# A helical minibinder against a phosphoribosyltransferase domain

A methionine in one of the target's loops is the landmark of this site, touched by both helices of the starting binder. The target is a phosphoribosyltransferase domain-containing protein from the Patescibacteria group, and the binder has 67 residues.

Target sequence: MNMLSIEDTNRMSWNEVDECKDRLFKQIEAEFTDPESLIIAPLLRTGGIVGGMLSIKLRAVQMLPLQFKYLYNPTKISQLLSIPDFLAEVPSPMNVVLCEGNTSSGSTAIKASAAIREKYPHAKVYLATLTKVFGGPEELEGIEKIFYGRQTDEGFKATAEEKESLDLREGVTVFPWENADDELSDLNA

Starting binder: MTEEERRWELLAVMFLARKQKFQLELKLEKLEMEEDDEDNEEKKERVKGHIEVVEEFEEMVQEALDQ

This is the structural model for those sequences.
């Protein structure tokens, strides 16, 4: 296993975050006739800032912040905290937009969608992510559609033509609210 | 986006987080006034857990504001 270093990262500026956020907003507006009725579900912590900002732009008043609790026995199992009872009203149709900063395999989003649909069987769950890893899945179980701001080539696998035509960024994304050393430590663990 | 515009958005996000925490605190207060049984205790523990999630979210927004 190769250890990642600072050269393997792509630090994202606040301006770049804003560009990706605007792209997400436009994609969501195009998908939904009544975006104010959306339930925004930030997947904390990485999705919290973007999810909150999208909630404001969309005027989506219901937020459902979610977090996984890390369990030991067996070691390194993640468990989603129970779905909170934040909703003052369950809209019909019920559309939930999960928010992440960066999405690679989408496993967290799949688990969150399953938990939401267990509690709310008629919910349709979507994913909005600032960055999506190039070469990752185009479809995720239980996710109606993936909205993203840009793609990143974390594996350095793209050809020069793919990088130019898809406007790819290379490296592991580090958001401006994150500490690069902490993120590298987590990724190398 | 200017630094001032970003700061205003983060403050608005903080307001949303605090509104959600207030709603949860009201739910907890209501549950505390009801008769205690096993079901009620489980509901209170869930609401307390969700308050902790919102408090983590508040901390993250504050960290972003402090940059």
């Amino acid at each position: 296993m190769n250890m990642l270093s600072i050269e393997d990262t792509n630090r994202m500026s606040w301006n770049e975050v804003d560009e990706c956020k605007d792209r997400l907003f436009k994609q969501i507006e195009a998908e939904f006739t009544d975006p104010e009725s959306l339930i925004i579900a930030p997947l904390l912590r990485t999705g919290g800032i973007v999810g909150g900002m999208l909630s404001i732009k969309l005027r989506a008043v219901q937020m459902l912040p979610l977090q996984f609790k890390y369990l030991y026995n067996p070691t390194k199992i993640s468990q989603l905290l129970s779905i909170p009872d934040f909703l003052a009203e369950v809209p019909s149709p019920m559309n939930v937009v999960l928010c992440e900063g960066n999405t690679s395999s989408g496993s967290t989003a799949i688990k969150a969608s399953a938990a939401i649909r267990e509690k709310y069987p008629h919910a349709k769950v979507y994913l909005a992510t600032l960055t999506k890893v190039f070469g990752g899945p185009e479809e995720l179980e239980g996710i109606e559609k993936i909205f993203y701001g840009r793609q990143t080539d974390e594996g350095f696998k793209a050809t020069a033509e793919e990088k130019e035509s898809l406007d790819l960024r290379e490296g592991v994304t580090v958001f401006p609210w994150e500490n690069a050393d902490d993120e590298l430590s987590d990724l190398n663990a | 986006m200017t630094e001032e515009e970003r700061r205003w958005e983060l403050l608005a996000v903080m307001f949303l987080a605090r509104k959600q925490k207030f709603q949860l605190e009201l739910k907890l207060e209501k549950l505390e006034m009801e008769e205690d049984d096993e079901d009620n205790e489980e509901k209170k523990e869930r609401v307390k857990g969700h308050i902790e999630v919102v408090e983590e979210f508040e901390e993250m927004v504050q960290e972003a504001l402090d940059q």

That methionine, Met63, belongs to a largely nonpolar target surface that includes Leu44, Gly48, Ile49, Gly52, Met53, Ile56 and Pro65. The target's Asp18, Lys21, Arg45 and Asp85 supply charge.

All structures and effects here are computational: a prediction, not an assay, decides each outcome. Each round mutates the best binder so far, called the template, and is judged against it.

## Round 1: Lys27→Arg/Met60→Gln

The binder's Lys27, in helix 1, grazes target Asp85, while Met60, in helix 2, rests on target Arg45, Gly48 and Ile49. Together the mutations strengthen predicted binding and give a new template.

Arg27 forms a salt bridge with target Asp85, hydrogen-bonds to the Phe86 backbone and touches Leu87. Gln60 stays against target Arg45 and Ile49 and adds a hydrogen bond to the Arg45 backbone. Either could explain the gain.

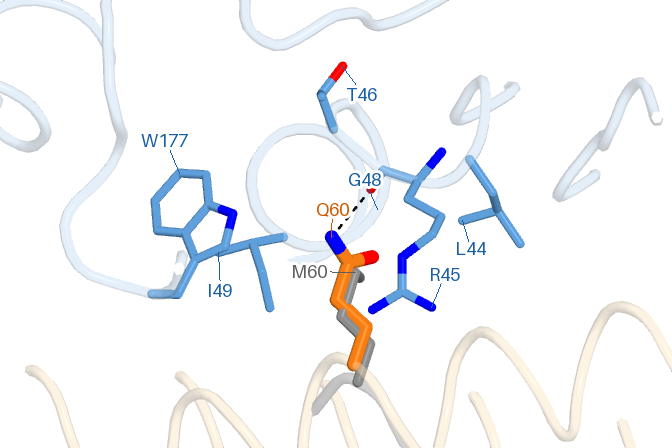
Met60→Gln, with the old side chain gray, the new one orange, and target residues including Arg45, Gly48 and Ile49 blue. The close-ups each come from a single predicted structure, whose polar contacts are dashed; a bond that most other predictions lack is treated as absent in the text.

## Round 2: Arg27→Gln

The binder's Arg27 engages the target loop from Asp85 to Leu87. Versus the template, the glutamine variant is predicted to bind about equally well, so arginine stays.

Gln27 only brushes that loop. The salt bridge therefore seems dispensable, which points indirectly to Gln60 as the source of the earlier gain.

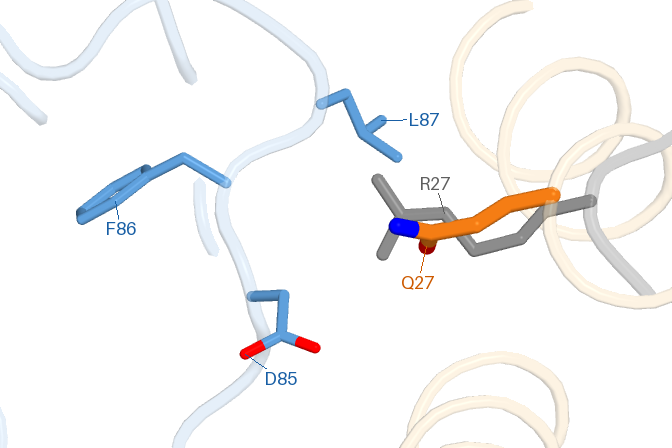
Arg27→Gln beside target Asp85, Phe86 and Leu87.

## Round 3: Arg46→Lys/Val53→Ile

In binder helix 2, Arg46 pairs with target Asp85 near the like-charged Lys119, and Val53 sits against target Pro65, Leu66 and Gln67. With these mutations, predicted binding suffers, and the template stands.

Lys46 loses the salt bridge and merely skims target Ser82. Ile53 trades target Leu66 for Leu81. The larger side chain may fit less well, but the two effects cannot be separated.

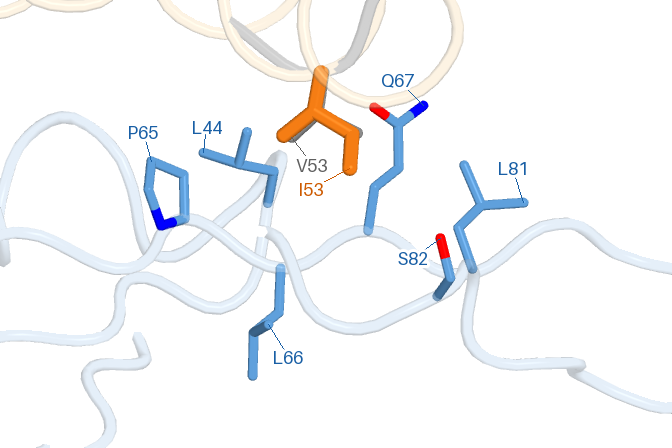
Val53→Ile among target Pro65, Leu66, Gln67 and Leu81.

## Round 4: Gln20→Arg/Val53→Ala/Gln60→Glu

The binder's Gln20, in helix 1, hydrogen-bonds to the target's Met63 backbone and touches Pro65. Val53 covers target Pro65 through Gln67, and Gln60 bonds to the target's Arg45 backbone. I'd call this trio a heavy loser for predicted binding; it is discarded.

Arg20 keeps its bond and reaches the target's Asp85 backbone, but leaves Pro65. Ala53 retains only target Gln67, and Glu60 gives up Arg45 for Thr46 and a hydrogen bond to Trp177. The new polar contacts probably fail to repay the lost packing and backbone bond.

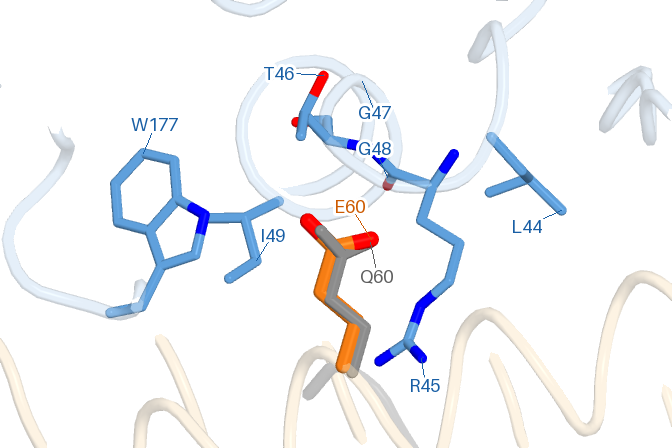
Gln60→Glu near target Arg45, Thr46, Ile49 and Trp177.

## Round 5: Leu16→Lys

Leu16, in binder helix 1, lies on target Ile56 and Met63. Lysine here strengthens predicted binding and enters the template.

Lys16 preserves both contacts and adds hydrogen bonds to target Ser55 and the Ala60 backbone. Lysine likely suits this spot because its hydrocarbon stem can stand in for leucine while its amine reaches nearby oxygens.

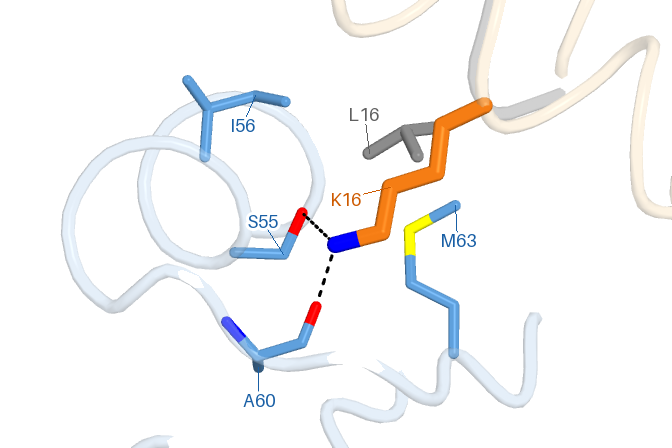
Leu16→Lys with target Ser55, Ile56, Ala60 and Met63.

## Round 6: Arg7→Lys/Leu11→Lys/Arg46→Val

Arg7 and Leu11, in binder helix 1, have no lasting target contact; Arg46 bridges to target Asp85. Versus the template, the variant is expected to bind about as well, and is not adopted.

Neither lysine engages the target. Val46 settles against target Ser82 and Pro84. This packing, or relief from the repulsion of target Lys119, may offset the lost salt bridge.

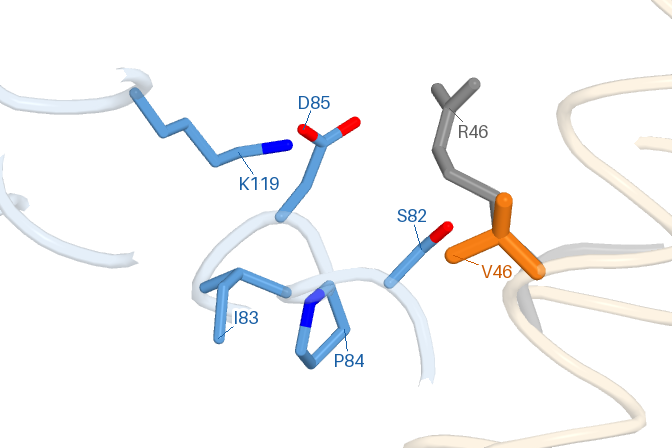
Arg46→Val near target Ser82, Pro84, Asp85 and Lys119.

## Round 7: Arg6→Lys/Ala17→Phe

In binder helix 1, Arg6 leans on target Trp14 and Ala17 scarcely reaches target Met63. Predicted binding is essentially unaffected by these mutations, and the template is unchanged.

Lys6 still meets Trp14, and Phe17 reaches target Pro42, Gly48 and Met63. Meanwhile the binder's Arg46 and Glu56 lose salt bridges to target Asp85 and Arg45, so gains and losses may cancel.

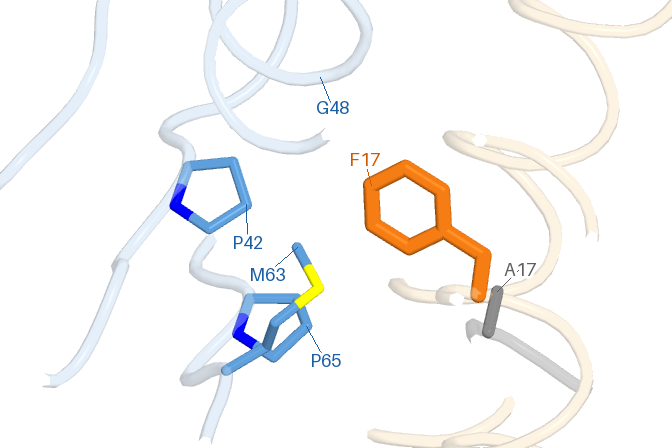
Ala17→Phe with target Pro42, Gly48 and Met63.

## Round 8: Lys16→Leu/Arg46→Gln/Ala64→Leu

The binder's Lys16 hydrogen-bonds to target Ser55 and Ala60, Arg46 pairs with target Asp85, and Ala64, in helix 2, touches target Ile49. I'd call the combination a loser for predicted binding, and it is dropped.

Leu16 holds only target Ile56, Gln46 lies against Ser82 without a salt bridge, and Leu64 adds Trp177. Given round 5, losing the lysine's hydrogen bonds is the likeliest cause.

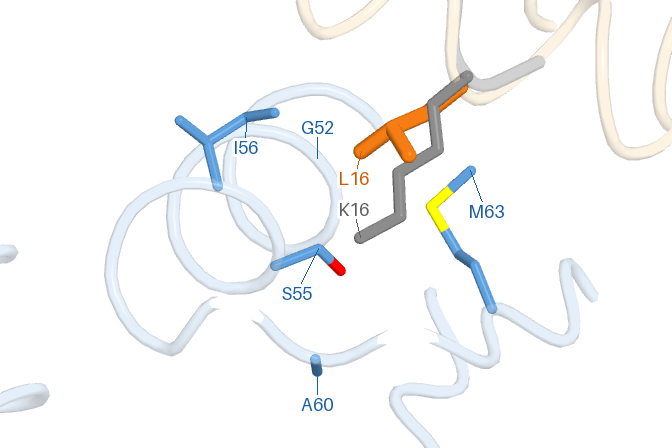
Lys16→Leu beside target Ser55, Ile56, Ala60 and Met63.

## Round 9: Arg27→Tyr/Phe57→Ser

In the current template, Arg27 simply rests on target Leu87. Phe57, in binder helix 2, spans target Leu44, Gly48 and Met63. The mutations greatly weaken predicted binding and are set aside.

Tyr27 keeps its contact, but Ser57 reaches only Leu44. Since position 27 has already tolerated change, the missing ring is the main suspect. Glycine has no side chain, so target Gly48 leaves room that phenylalanine can fill and serine cannot.

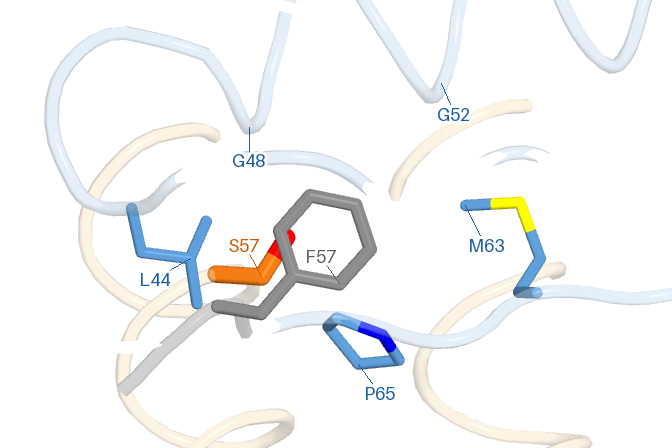
Phe57→Ser facing target Leu44, Gly48 and Met63.

## Round 10: Gln20→Leu/Gln23→Lys/Asp37→Ser

In binder helix 1, Gln20 bonds to the target's Met63 backbone and Gln23 grazes target Leu87. Asp37, in the connecting loop, has no steady partner. Versus the template, this variant is predicted to bind better, and it takes over.

Leu20 exchanges the hydrogen bond for packing against target Pro65, Lys23 lies along target Leu87, and Ser37 remains free. Better nonpolar contact is a plausible reason, though no mutation can claim the credit alone.

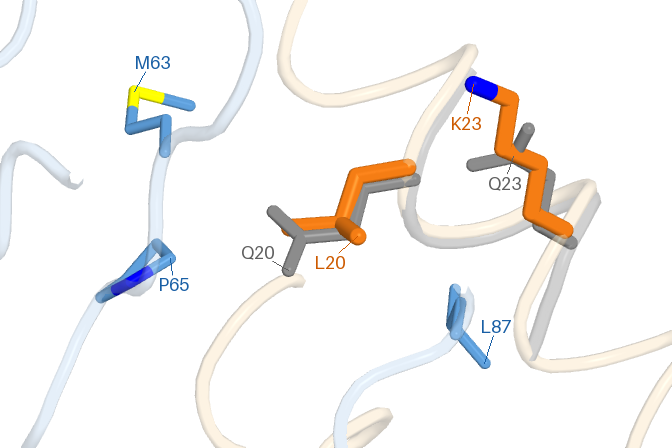
Gln20→Leu/Gln23→Lys with target Met63, Pro65 and Leu87.

## Round 11: Glu32→Gln/Asp39→Glu/Arg46→Val

The binder's Glu32, in helix 1, and Asp39, in helix 2, stand clear of the target, while Arg46 pairs with target Asp85. As for these mutations, predicted binding hardly moves, so the template stays.

Gln32 and Glu39 remain unengaged, and Val46 touches target Pro84. Once more the salt bridge appears replaceable.

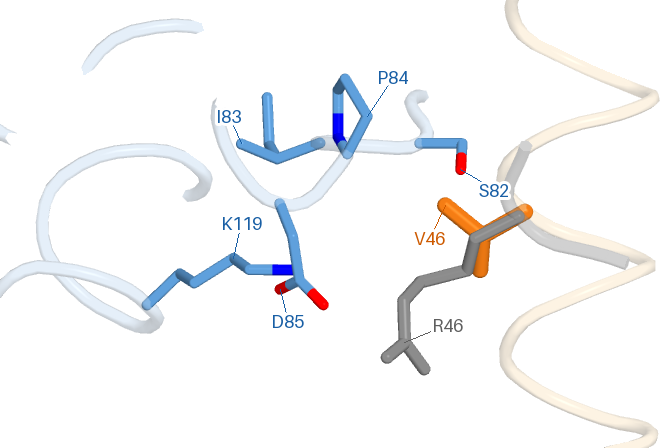
Arg46→Val beside target Pro84, Asp85 and Lys119.

## Round 12: Arg6→Asp

The binder's Arg6 lies against target Trp14. I'd call aspartate here a loser for predicted binding; arginine is retained.

Asp6 still touches Trp14 but brings a negative charge near target Asp18, which the binder's Glu9 now also approaches. Repulsion is the likely cost, consistent with the tolerance of lysine in round 7.

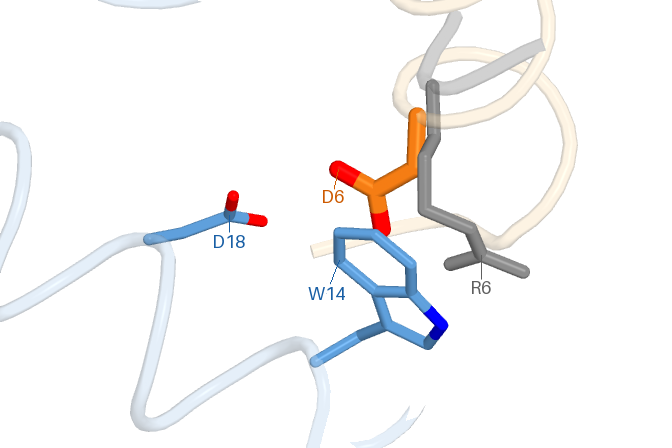
Arg6→Asp next to target Trp14 and Asp18.

## Round 13: Lys23→Gln/Leu26→Gln/Met33→Ala

In binder helix 1, Lys23 contacts target Leu87, while Leu26 and Met33 have no stable partners. The mutations leave predicted binding much as it is and are not kept.

Gln23 only skims Leu87, and Gln26 and Ala33 stay out of contact. Lys23 thus seems to contribute little, making Leu20 the likelier source of the gain in round 10.

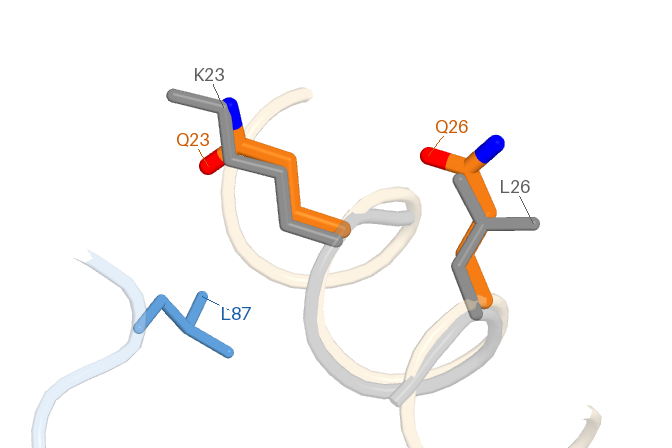
Lys23→Gln/Leu26→Gln with target Leu87.

## Round 14: Leu10→Met/Val53→Met/Glu56→Ile

Leu10, in binder helix 1, meets target Ile49 and Met53. In helix 2, Val53 covers target Pro65 through Gln67, and Glu56 touches target Leu44. Versus the template, the variant is predicted to bind far worse and is rejected.

Met10 and Ile56 keep their predecessors' partners, while the binder's new Met53 swaps target Gln67 for Leu81. Elsewhere, binder Val13 leaves target Met53, Leu20 leaves Pro65, and Glu52 loses its salt bridge to target Lys69. These scattered losses suggest a disturbed fit without identifying the culprit.

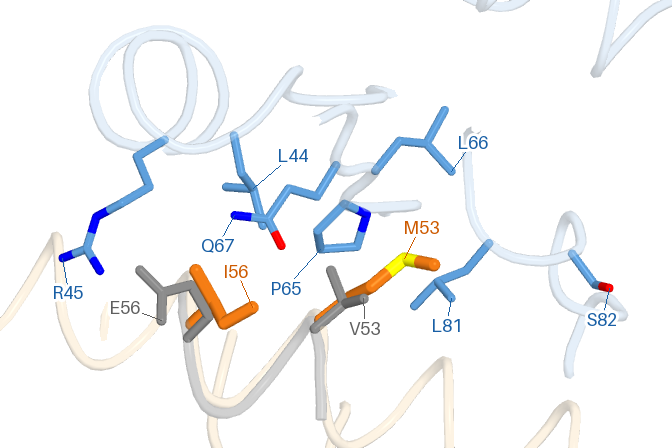
Val53→Met/Glu56→Ile near target Leu44, Pro65, Leu66, Gln67 and Leu81.

## Round 15: Glu9→Met/Phe57→Arg

Glu9, in binder helix 1, forms a salt bridge with target Lys21 and touches target Met53. Phe57 nestles among target Leu44, Gly48, Met63 and Pro65. With this pair, predicted binding suffers severely, and the template holds.

The variant has no reliable modelled placement, so its contacts are unknown. Methionine cannot form the salt bridge, and arginine would put a charge into nonpolar surroundings; either could be responsible.

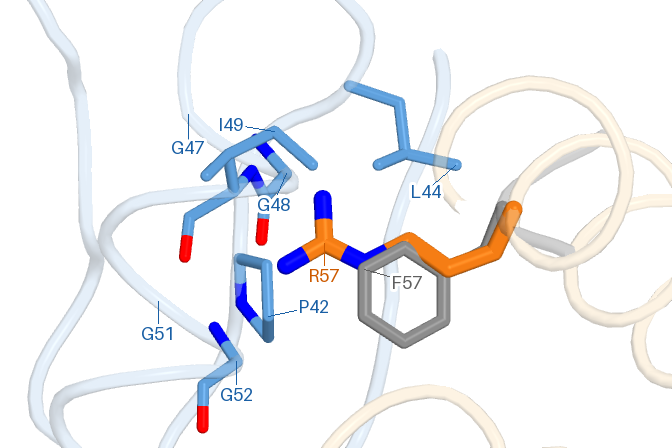
Phe57→Arg, with the variant laid onto the earlier design's pose, near target Leu44, Gly48, Ile49 and Gly52.

## Round 16: Met1→Tyr/Glu9→Tyr/Val53→Gln

Met1, at the binder's N-terminus, touches target Asp18. Glu9 pairs with target Lys21, and Val53 lies on target Pro65 through Gln67. I'd call this set a heavy loser for predicted binding, and it is not carried forward.

Tyr1 hydrogen-bonds to target Asn15 and Asp18. Tyr9 lies against target Lys21, Met53 and Ile56 and bonds to the Met53 backbone, but forfeits the salt bridge. Gln53 leaves target Pro65 and Leu66, and binder Phe57 also loses Pro65. The lost charge pairing and packing probably outweigh the new bonds.

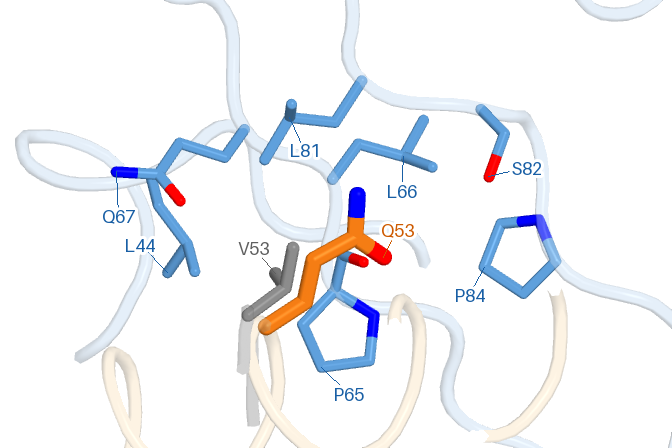
Val53→Gln among target Pro65, Leu66, Gln67 and Leu81.

## The resulting binder

The best design is the round 10 template, carrying Leu16→Lys/Gln20→Leu/Gln23→Lys/Lys27→Arg/Asp37→Ser/Met60→Gln. Its modelled interface is confident, and it is predicted to bind far better than the starting design.

Final sequence: MTEEERRWELLAVMFKARKLKFKLELRLEKLEMEEDSEDNEEKKERVKGHIEVVEEFEEQVQEALDQ

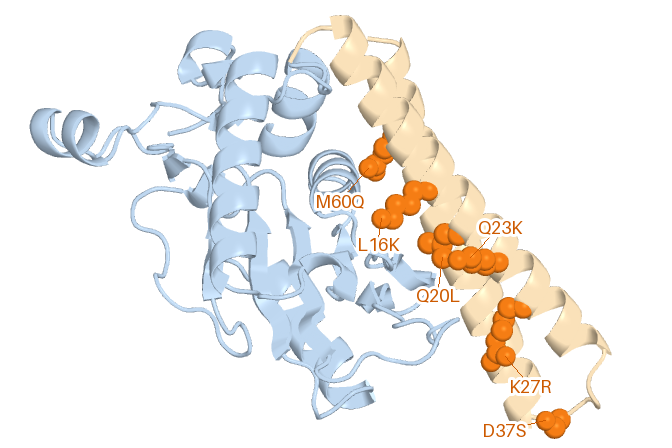
The whole final complex, with the target pale blue, the binder pale orange and side chains that differ from the start as orange spheres.

## What this target wants

The predictions favor a nonpolar core: binder Phe57 over target Leu44, Gly48 and Met63, Val53 and Leu20 against target Pro65, and Leu10, Ala12 and Val13 along the target helix from Ile49 to Ile56. Every variant that replaces Phe57 or Val53 fares worse, although each carries other mutations too.

Around this core, they favor polar groups that find partners without sacrificing packing. The clearest case is binder Lys16, reaching the target's Ala60 backbone. Gln60 beside target Arg45 and Glu9 opposite target Lys21 have less direct support. Position 6 is best kept as arginine or lysine, while positions 23, 27 and 46 appear more forgiving, with salt bridges to target Asp85 optional.

The predictions argue against a negative charge near target Asp18, a small polar or charged residue at binder position 57, and a change of size or polarity at binder position 53.